The target, a SnoaL-like domain-containing protein from Actinomycetes: MHMSTTTDHPARLAGQASREAASGRRKDEWLALFADDACVEDPVGPSHFDPEGKGHRGLEAISRFYDMTIATTESLEFLITDSLVCGNENVTIGTIRSVVGGAQIDAEGVIIYRVNEEGKIASLRAFWEVERAMKTVRTL

The starting design, a 67-residue minibinder: GLIRIGAKGISVLLDEIGKILKLKDEVPKVDVEAFEKKIKEVEKDPKKQHIAFKLYIILEAIKKEQQ

Predicted structure:
């Protein structure tokens, strides 16, 4: 049985490109990775970023998500411990580390990227628990 | 210093508190209960919930510094 450890799978490449563009605050490059009707959920479910938990669907909504979150961080790092590919999805395991207002917060969890046939991200779903992340908060 | 609060003032508050936390060894004493009350007022506006979340992060950092 061949494990999904190959580095060239479109879903893994899309996830990596997404994290690199977000960390570098390259908004146009980041948006270009998404299909026109893509959905971003971060975190999945109702949250301060998505009160109804329906996701940020379409490039206009995804652009607003970027402006509300990524654009407002002083720094953004992805501390990845593992990456799996199943079907057209990449499951990334690790921590999203953000610095906001001089405070660091770690969102430990999972990010799942699903790509379409053109290799564009059709779905980005970040699984992390707000209460758990809030416990990690500290000043730098 | 006196912190001014309004729609644009909340964004400025985030920036000012962040600069203080980043650049100083000690955080100014803050009335945590009053700060949290103001965050809950901001949180009532669905368009400002993401701002409220950032303020909760900063409040948590302040609370830990004051322990």
């Amino acid at each position: 049985m061949h494990m999904s450890t190959t580095t060239d799978h479109p879903a893994r490449l899309a996830g990596q490109a997404s994290r690199e563009a977000a960390s570098g605050r390259r908004k146009d490059e980041w948006l270009a990775l998404f299909a026109d009707d893509a959905c971003v959920e971060d975190p999945v479910g109702p949250s301060h970023f998505d009160p109804e938990g329906k996701g940020h669907r379409g490039l206009e909504a995804i652009s607003r998500f970027y402006d509300m979150t990524i654009a407002t961080t002083e720094s953004l790092e992805f501390l990845i411990t593992d990456s799996l590919v199943c079907g057209n999805e990449n499951v990334t395991i690790g921590t999203i580390r953000s610095v906001v207002g001089g405070a660091q917060i770690d969102a430990e969890g999972v990010i799942i990227y699903r790509v379409n046939e053109e290799g564009k991200i059709a779905s980005l779903r970040a699984f992390w628990e707000v209460e758990r992340a809030m416990k990690t908060v500290r000043t730098l | 210093g006196l912190i001014r609060i309004g729609a644009k003032g909340i964004s400025v508050l985030l920036d000012e508190i962040g600069k203080i936390l980043k650049l100083k060894d000690e955080v100014p004493k803050v009335d945590v209960e009053a700060f949290e009350k103001k965050i809950k007022e901001v949180e009532k506006d669905p368009k400002k919930q993401h701002i409220a979340f950032k303020l909760y992060i900063i409040l948590e950092a302040i609370k830990k510094e004051q322990q």

The site includes a target loop carrying H48, F49 and P51, a helical stretch around M68 and T72, and a largely nonpolar surface formed by V100, I105, W128, M134 and V137. The binder meets it mainly with its second helix. All structures and binding outcomes here are computed, not measured. Each design is compared with its parent, the best design up to that point.

What does F53Y/I57M/E65L do? Binder F53 rests against target H48, F49, W128, V130 and M134, while I57 touches target I105 and V137, and E65 hydrogen-bonds to target T139.

Prediction: This design is expected to be a much weaker binder, with no reliable pose. An added hydroxyl or a longer side chain may fit the nonpolar surface poorly, but the effects cannot be separated.

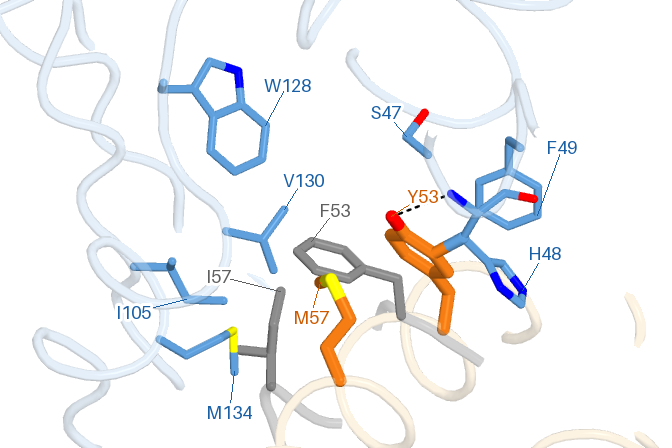
F53Y and I57M near target F49, I105 and W128, with old side chains gray, new ones orange and target residues blue. Throughout, dashed lines are the polar contacts of just the one model drawn; a bond that most other predictions lack is treated as absent in the text.

What about K54Y/I57V/E65L? Binder K54 hydrogen-bonds to target T72 and the M68 backbone, and touches V100. I57 and E65 sit as before.

Prediction: A stronger binder is expected, and it becomes the parent. Y54 lies against target F49, T72, T73 and V100. V57 adds target V100 and M134 to its neighbors, and L65 rests on target T139. Broader nonpolar packing probably outweighs the lost hydrogen bonds.

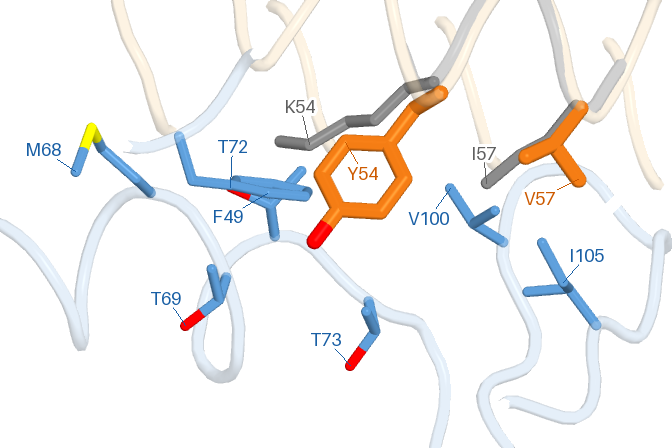
K54Y and I57V with target F49, T72, V100 and I105.

How does I17N fare? Binder I17, in a loop, only grazes target G101.

Prediction: Binding is expected to stay about the same, so the parent stands. N17 finds no lasting partner on the target.

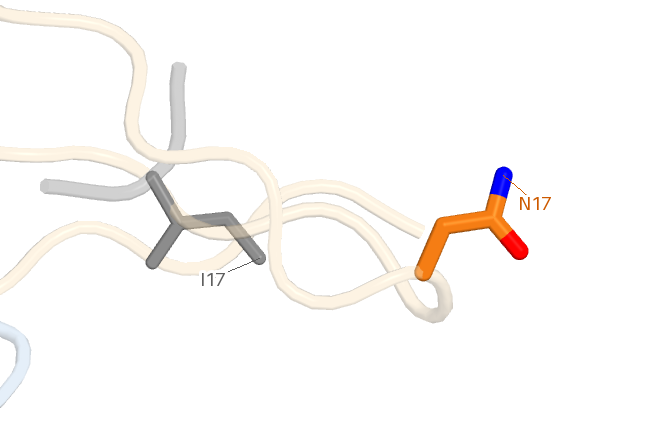
I17N, with the old binder overlaid on the new pose and no target residue close enough to show.

What follows from A52G/Y56D/K64T? Binder A52 and Y56 brush target H48, and Y56 also brushes M134. K64 hydrogen-bonds to the backbone of target K135 and V137.

Prediction: The design should be a far weaker binder, and no dependable pose emerges. Threonine is probably too short to replace lysine's bonds, and glycine and aspartate may destabilize the helix.

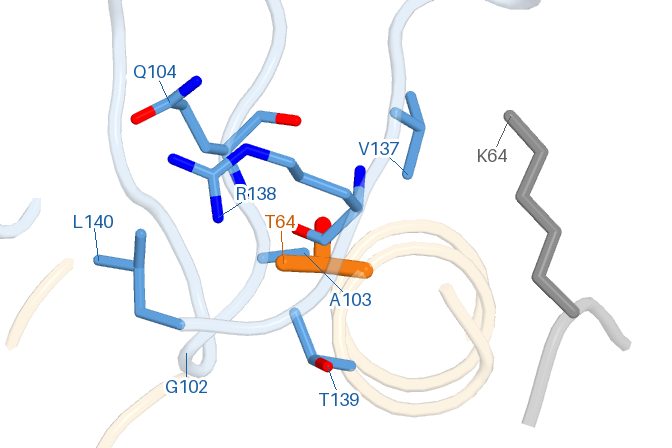
K64T overlaid on the parent's pose, near target V137 and T139.

Does S11D/P28D make a difference? Binder S11, on a strand, grazes target A71 and T72. P28, in a loop, has no lasting target contact.

Prediction: This is expected to be a stronger binder, and both substitutions carry forward. Neither aspartate holds a target contact, so any effect seems indirect. Elsewhere, binder L21 reaches target T139, and Y54 hydrogen-bonds to the target M68 backbone.

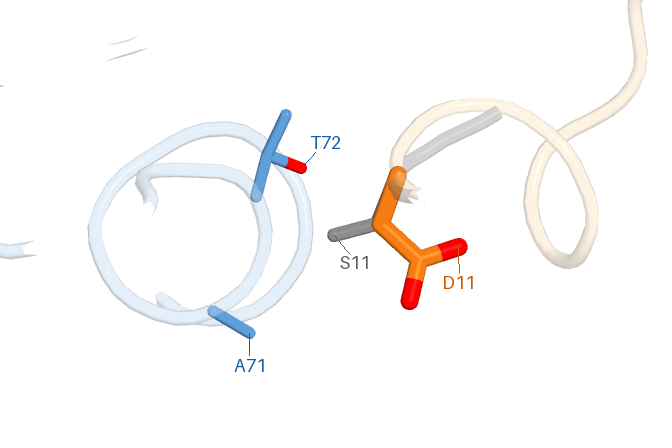
S11D beside target A71 and T72.

What happens with G18P/H50Q/V57I? Binder G18 skims target G101 and G102. H50 touches target F49 and M68 and shares a backbone hydrogen bond with H48. V57 sits among target V100, I105, M134 and V137.

Prediction: Much weaker binding is expected, without a trustworthy pose. The starting design accommodates I57, so suspicion falls more on proline restricting the loop or on losing the histidine ring.

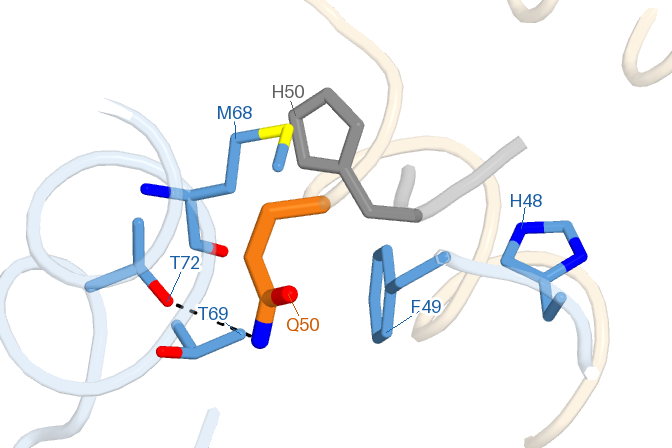
H50Q near target H48, F49 and M68.

And Q49W/F53T/Y56A? Binder Q49 leans on target H48, F53 fills the space by target F49 and W128, and Y56 lightly touches target H48 and M134.

Prediction: This one is expected to be a far weaker binder and has no convincing pose. Threonine likely leaves much of the ring's space empty, though the other substitutions may contribute.

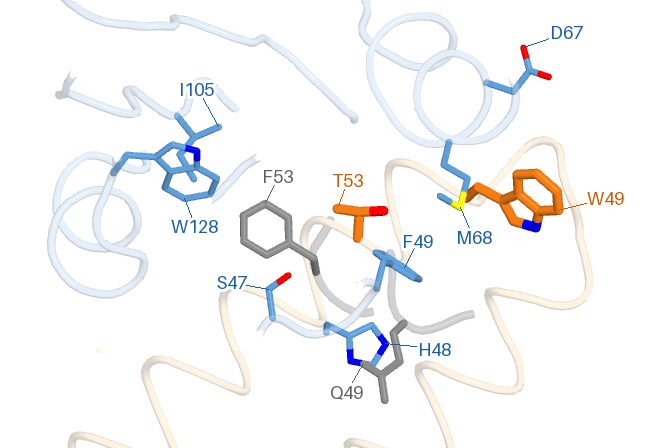
F53T and Q49W near target H48, F49 and W128.

What does E60M do alone? Binder E60, on the second helix, lies against target V137.

Prediction: A much weaker binder is expected, with no settled pose. Methionine might seem suited to a valine neighbor, and the contacts do not explain the loss. Glutamate's charge may matter beyond its packing.

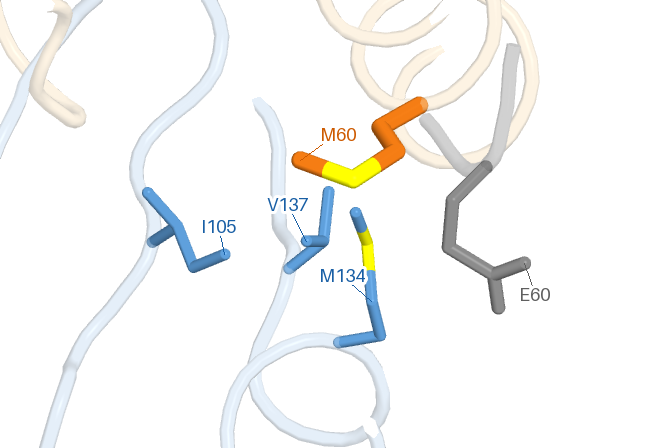
E60M overlaid on the parent's pose, near target M134 and V137.

How does Y54Q/K64Q compare? Binder Y54 touches target F49, T72 and V100 and bonds to the M68 backbone. K64 bonds to the backbone of target K135 and V137.

Prediction: It is expected to be a weaker binder. Q54 hydrogen-bonds to target T72 and still touches V100, but loses F49 and M68. Q64 keeps the bond to target V137 but not K135. Glutamine seems an incomplete stand-in for both the ring and the charged amine.

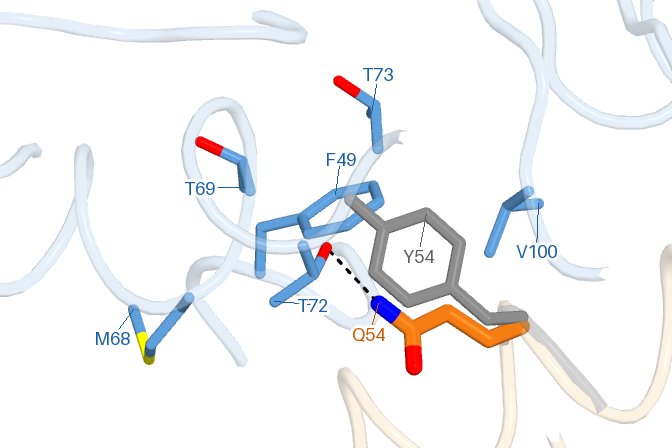
Y54Q with target F49, M68, T72 and V100.

What comes of I10H/A52S/L65D? Binder I10, on a strand, touches target T72. A52 grazes target H48, and L65 rests on target T139.

Prediction: Weaker binding is expected, and the pose shifts. H10 hydrogen-bonds to the target D67 backbone and touches A71 and T72, while S52 remains peripheral. D65 nearly loses target T139, and binder L21 and E43 lose packing too. The new bond apparently cannot make up for these losses.

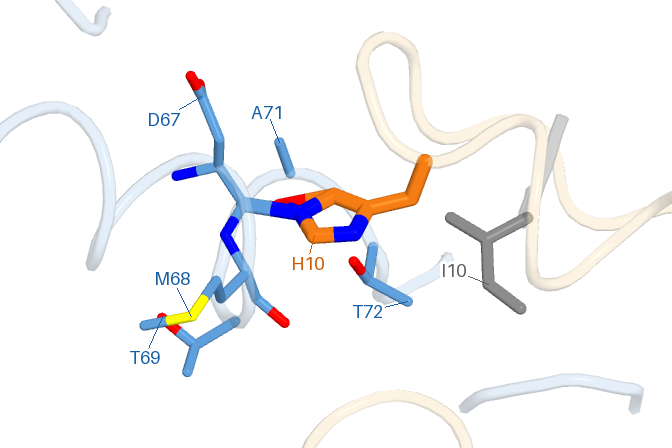
I10H near target D67, A71 and T72.

Does Q49R change anything? Binder Q49, early in the second helix, lies against target H48.

Prediction: The design is expected to bind about as well as its parent, which stays. R49 reaches target P51 as well as H48, but binder H50 and Y54 lose their hydrogen bonds to the target backbone. Gains and losses may cancel.

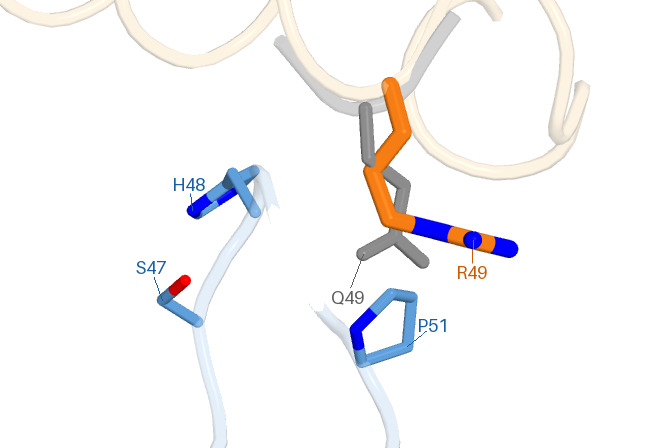
Q49R beside target H48 and P51.

What does I17N do in the current parent, which carries S11D/P28D? Here binder I17 has no lasting target contact.

Prediction: It is expected to be a much stronger binder, and it takes over as parent. N17 settles against target D67, binder K19 meets target T72, and I20 meets target G101. Y54 adds a hydrogen bond to target T72, though binder L14, L21 and V57 give up some packing. The polar residue seems to reseat the loop. Since I17N made little difference earlier, its benefit apparently depends on one or both aspartates.

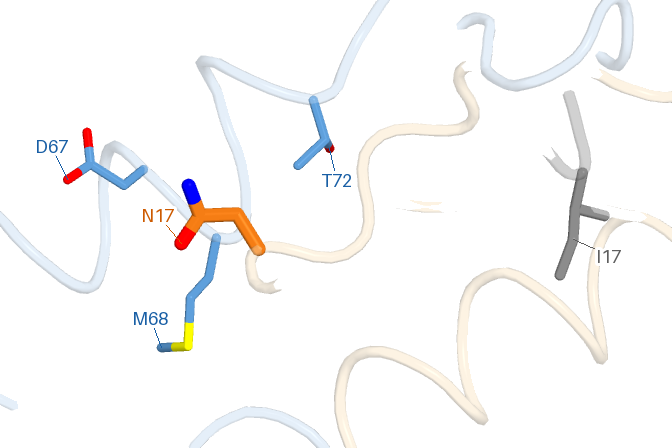
I17N near target D67, M68 and T72, with the old binder overlaid on the new pose.

What about K19V? Binder K19, in that same loop, lies against target T72.

Prediction: A far weaker binder is expected. V19 makes no lasting contact, and binder N17 and I20 lose target D67 and G101. The helix gains some packing, but short, branched valine seems unable to hold the loop against the target.

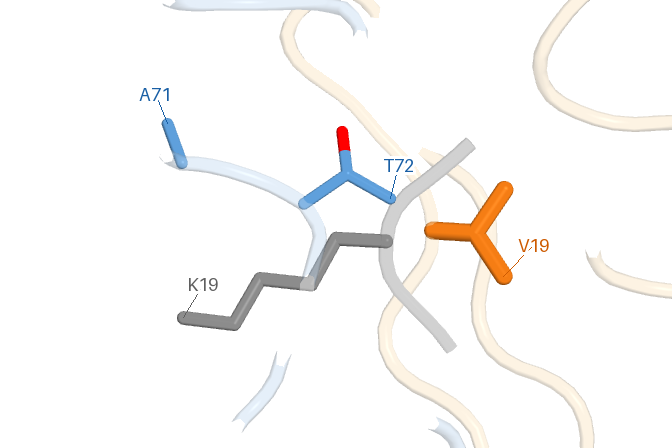
K19V near target A71 and T72.

How does F53E/A61T fare? Binder F53 nestles among target H48, F49, W128 and M134. A61 skims target A103, V137 and T139.

Prediction: Binding should be much weaker, and no credible pose is found. Burying a carboxylate among aromatic rings is the likely cost, although threonine could also crowd its neighbors.

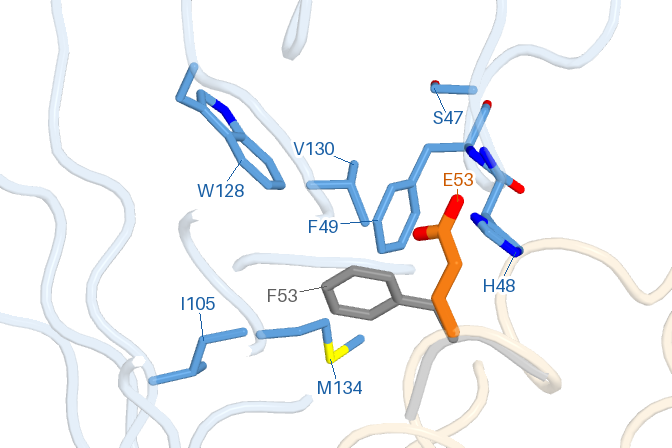
F53E overlaid on the parent's pose, near target F49, W128 and M134.

What is the effect of H50Q/Y54S/E60I? Binder H50 touches target F49 and M68 and bonds to the H48 backbone. Y54 spans target F49, M68, T72 and V100, and E60 touches target V137.

Prediction: This is expected to be a much weaker binder. Q50 keeps its packing but loses the backbone bond, and S54 merely grazes target V100. I60 touches target M134 and V137. Losing the tyrosine is a plausible cause, but so is losing the glutamate, given E60M.

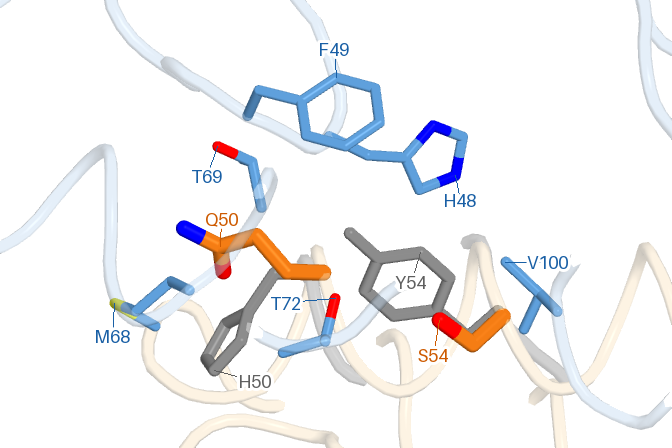
H50Q and Y54S with target F49, M68, T72 and V100.

Does D25A/Q49M matter? Binder D25, on a strand, has no lasting target contact, while Q49 touches target H48 and P51.

Prediction: No real change in binding is expected, and the parent is kept. A25 stays clear of the target, and M49 touches the same residues as glutamine. As with arginine, a long, flexible side chain seems sufficient here.

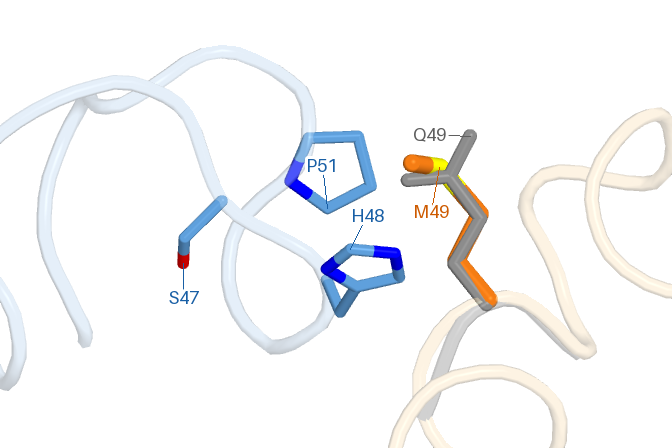
Q49M beside target H48 and P51.

What does N17V/F53Y do? Binder N17 rests on target D67, and F53 sits among target H48, F49, W128 and M134.

Prediction: The design is expected to be a far weaker binder, lacking a reliable pose. Valine may undo the loop's arrangement, and tyrosine's hydroxyl may be hard to bury. Neither is tested alone.

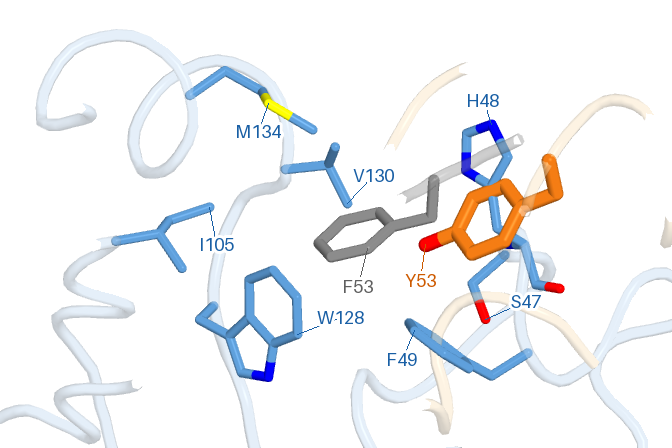
F53Y overlaid on the parent's pose, near target H48, F49 and W128.

The best design overall carries S11D/I17N/P28D/K54Y/I57V/E65L. It has a confidently modelled interface and is expected to be a much stronger binder than the starting design.

Its sequence: GLIRIGAKGIDVLLDENGKILKLKDEVDKVDVEAFEKKIKEVEKDPKKQHIAFYLYVILEAIKKLQQ

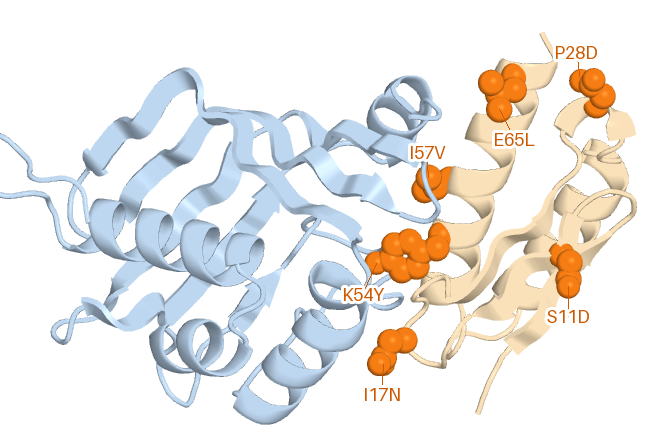
The final complex, with the target pale blue, the binder pale orange and side chains that differ from the start as orange spheres.

For this target, the predictions favor a helix with an aromatic center. Binder F53 fits against target F49, W128 and M134, and Y54 combines ring packing with hydrogen bonds to target M68 and T72. Nonpolar V57 and L65 accompany these, along with H50 at the target's H48 loop, E60 beside target V137, and K64 reaching the target backbone. Position 49 accepts glutamine, arginine or methionine. In the binder's loop, the predictions favor N17 by target D67 and a long K19 by target T72, in a design that also carries D11 and D28.

The clearest things to avoid are K19V and E60M, each predicted to weaken binding greatly on its own. Replacing F53, H50 or K64, or putting glutamine or serine at 54, also looks unfavorable, though that evidence comes only from combined substitutions.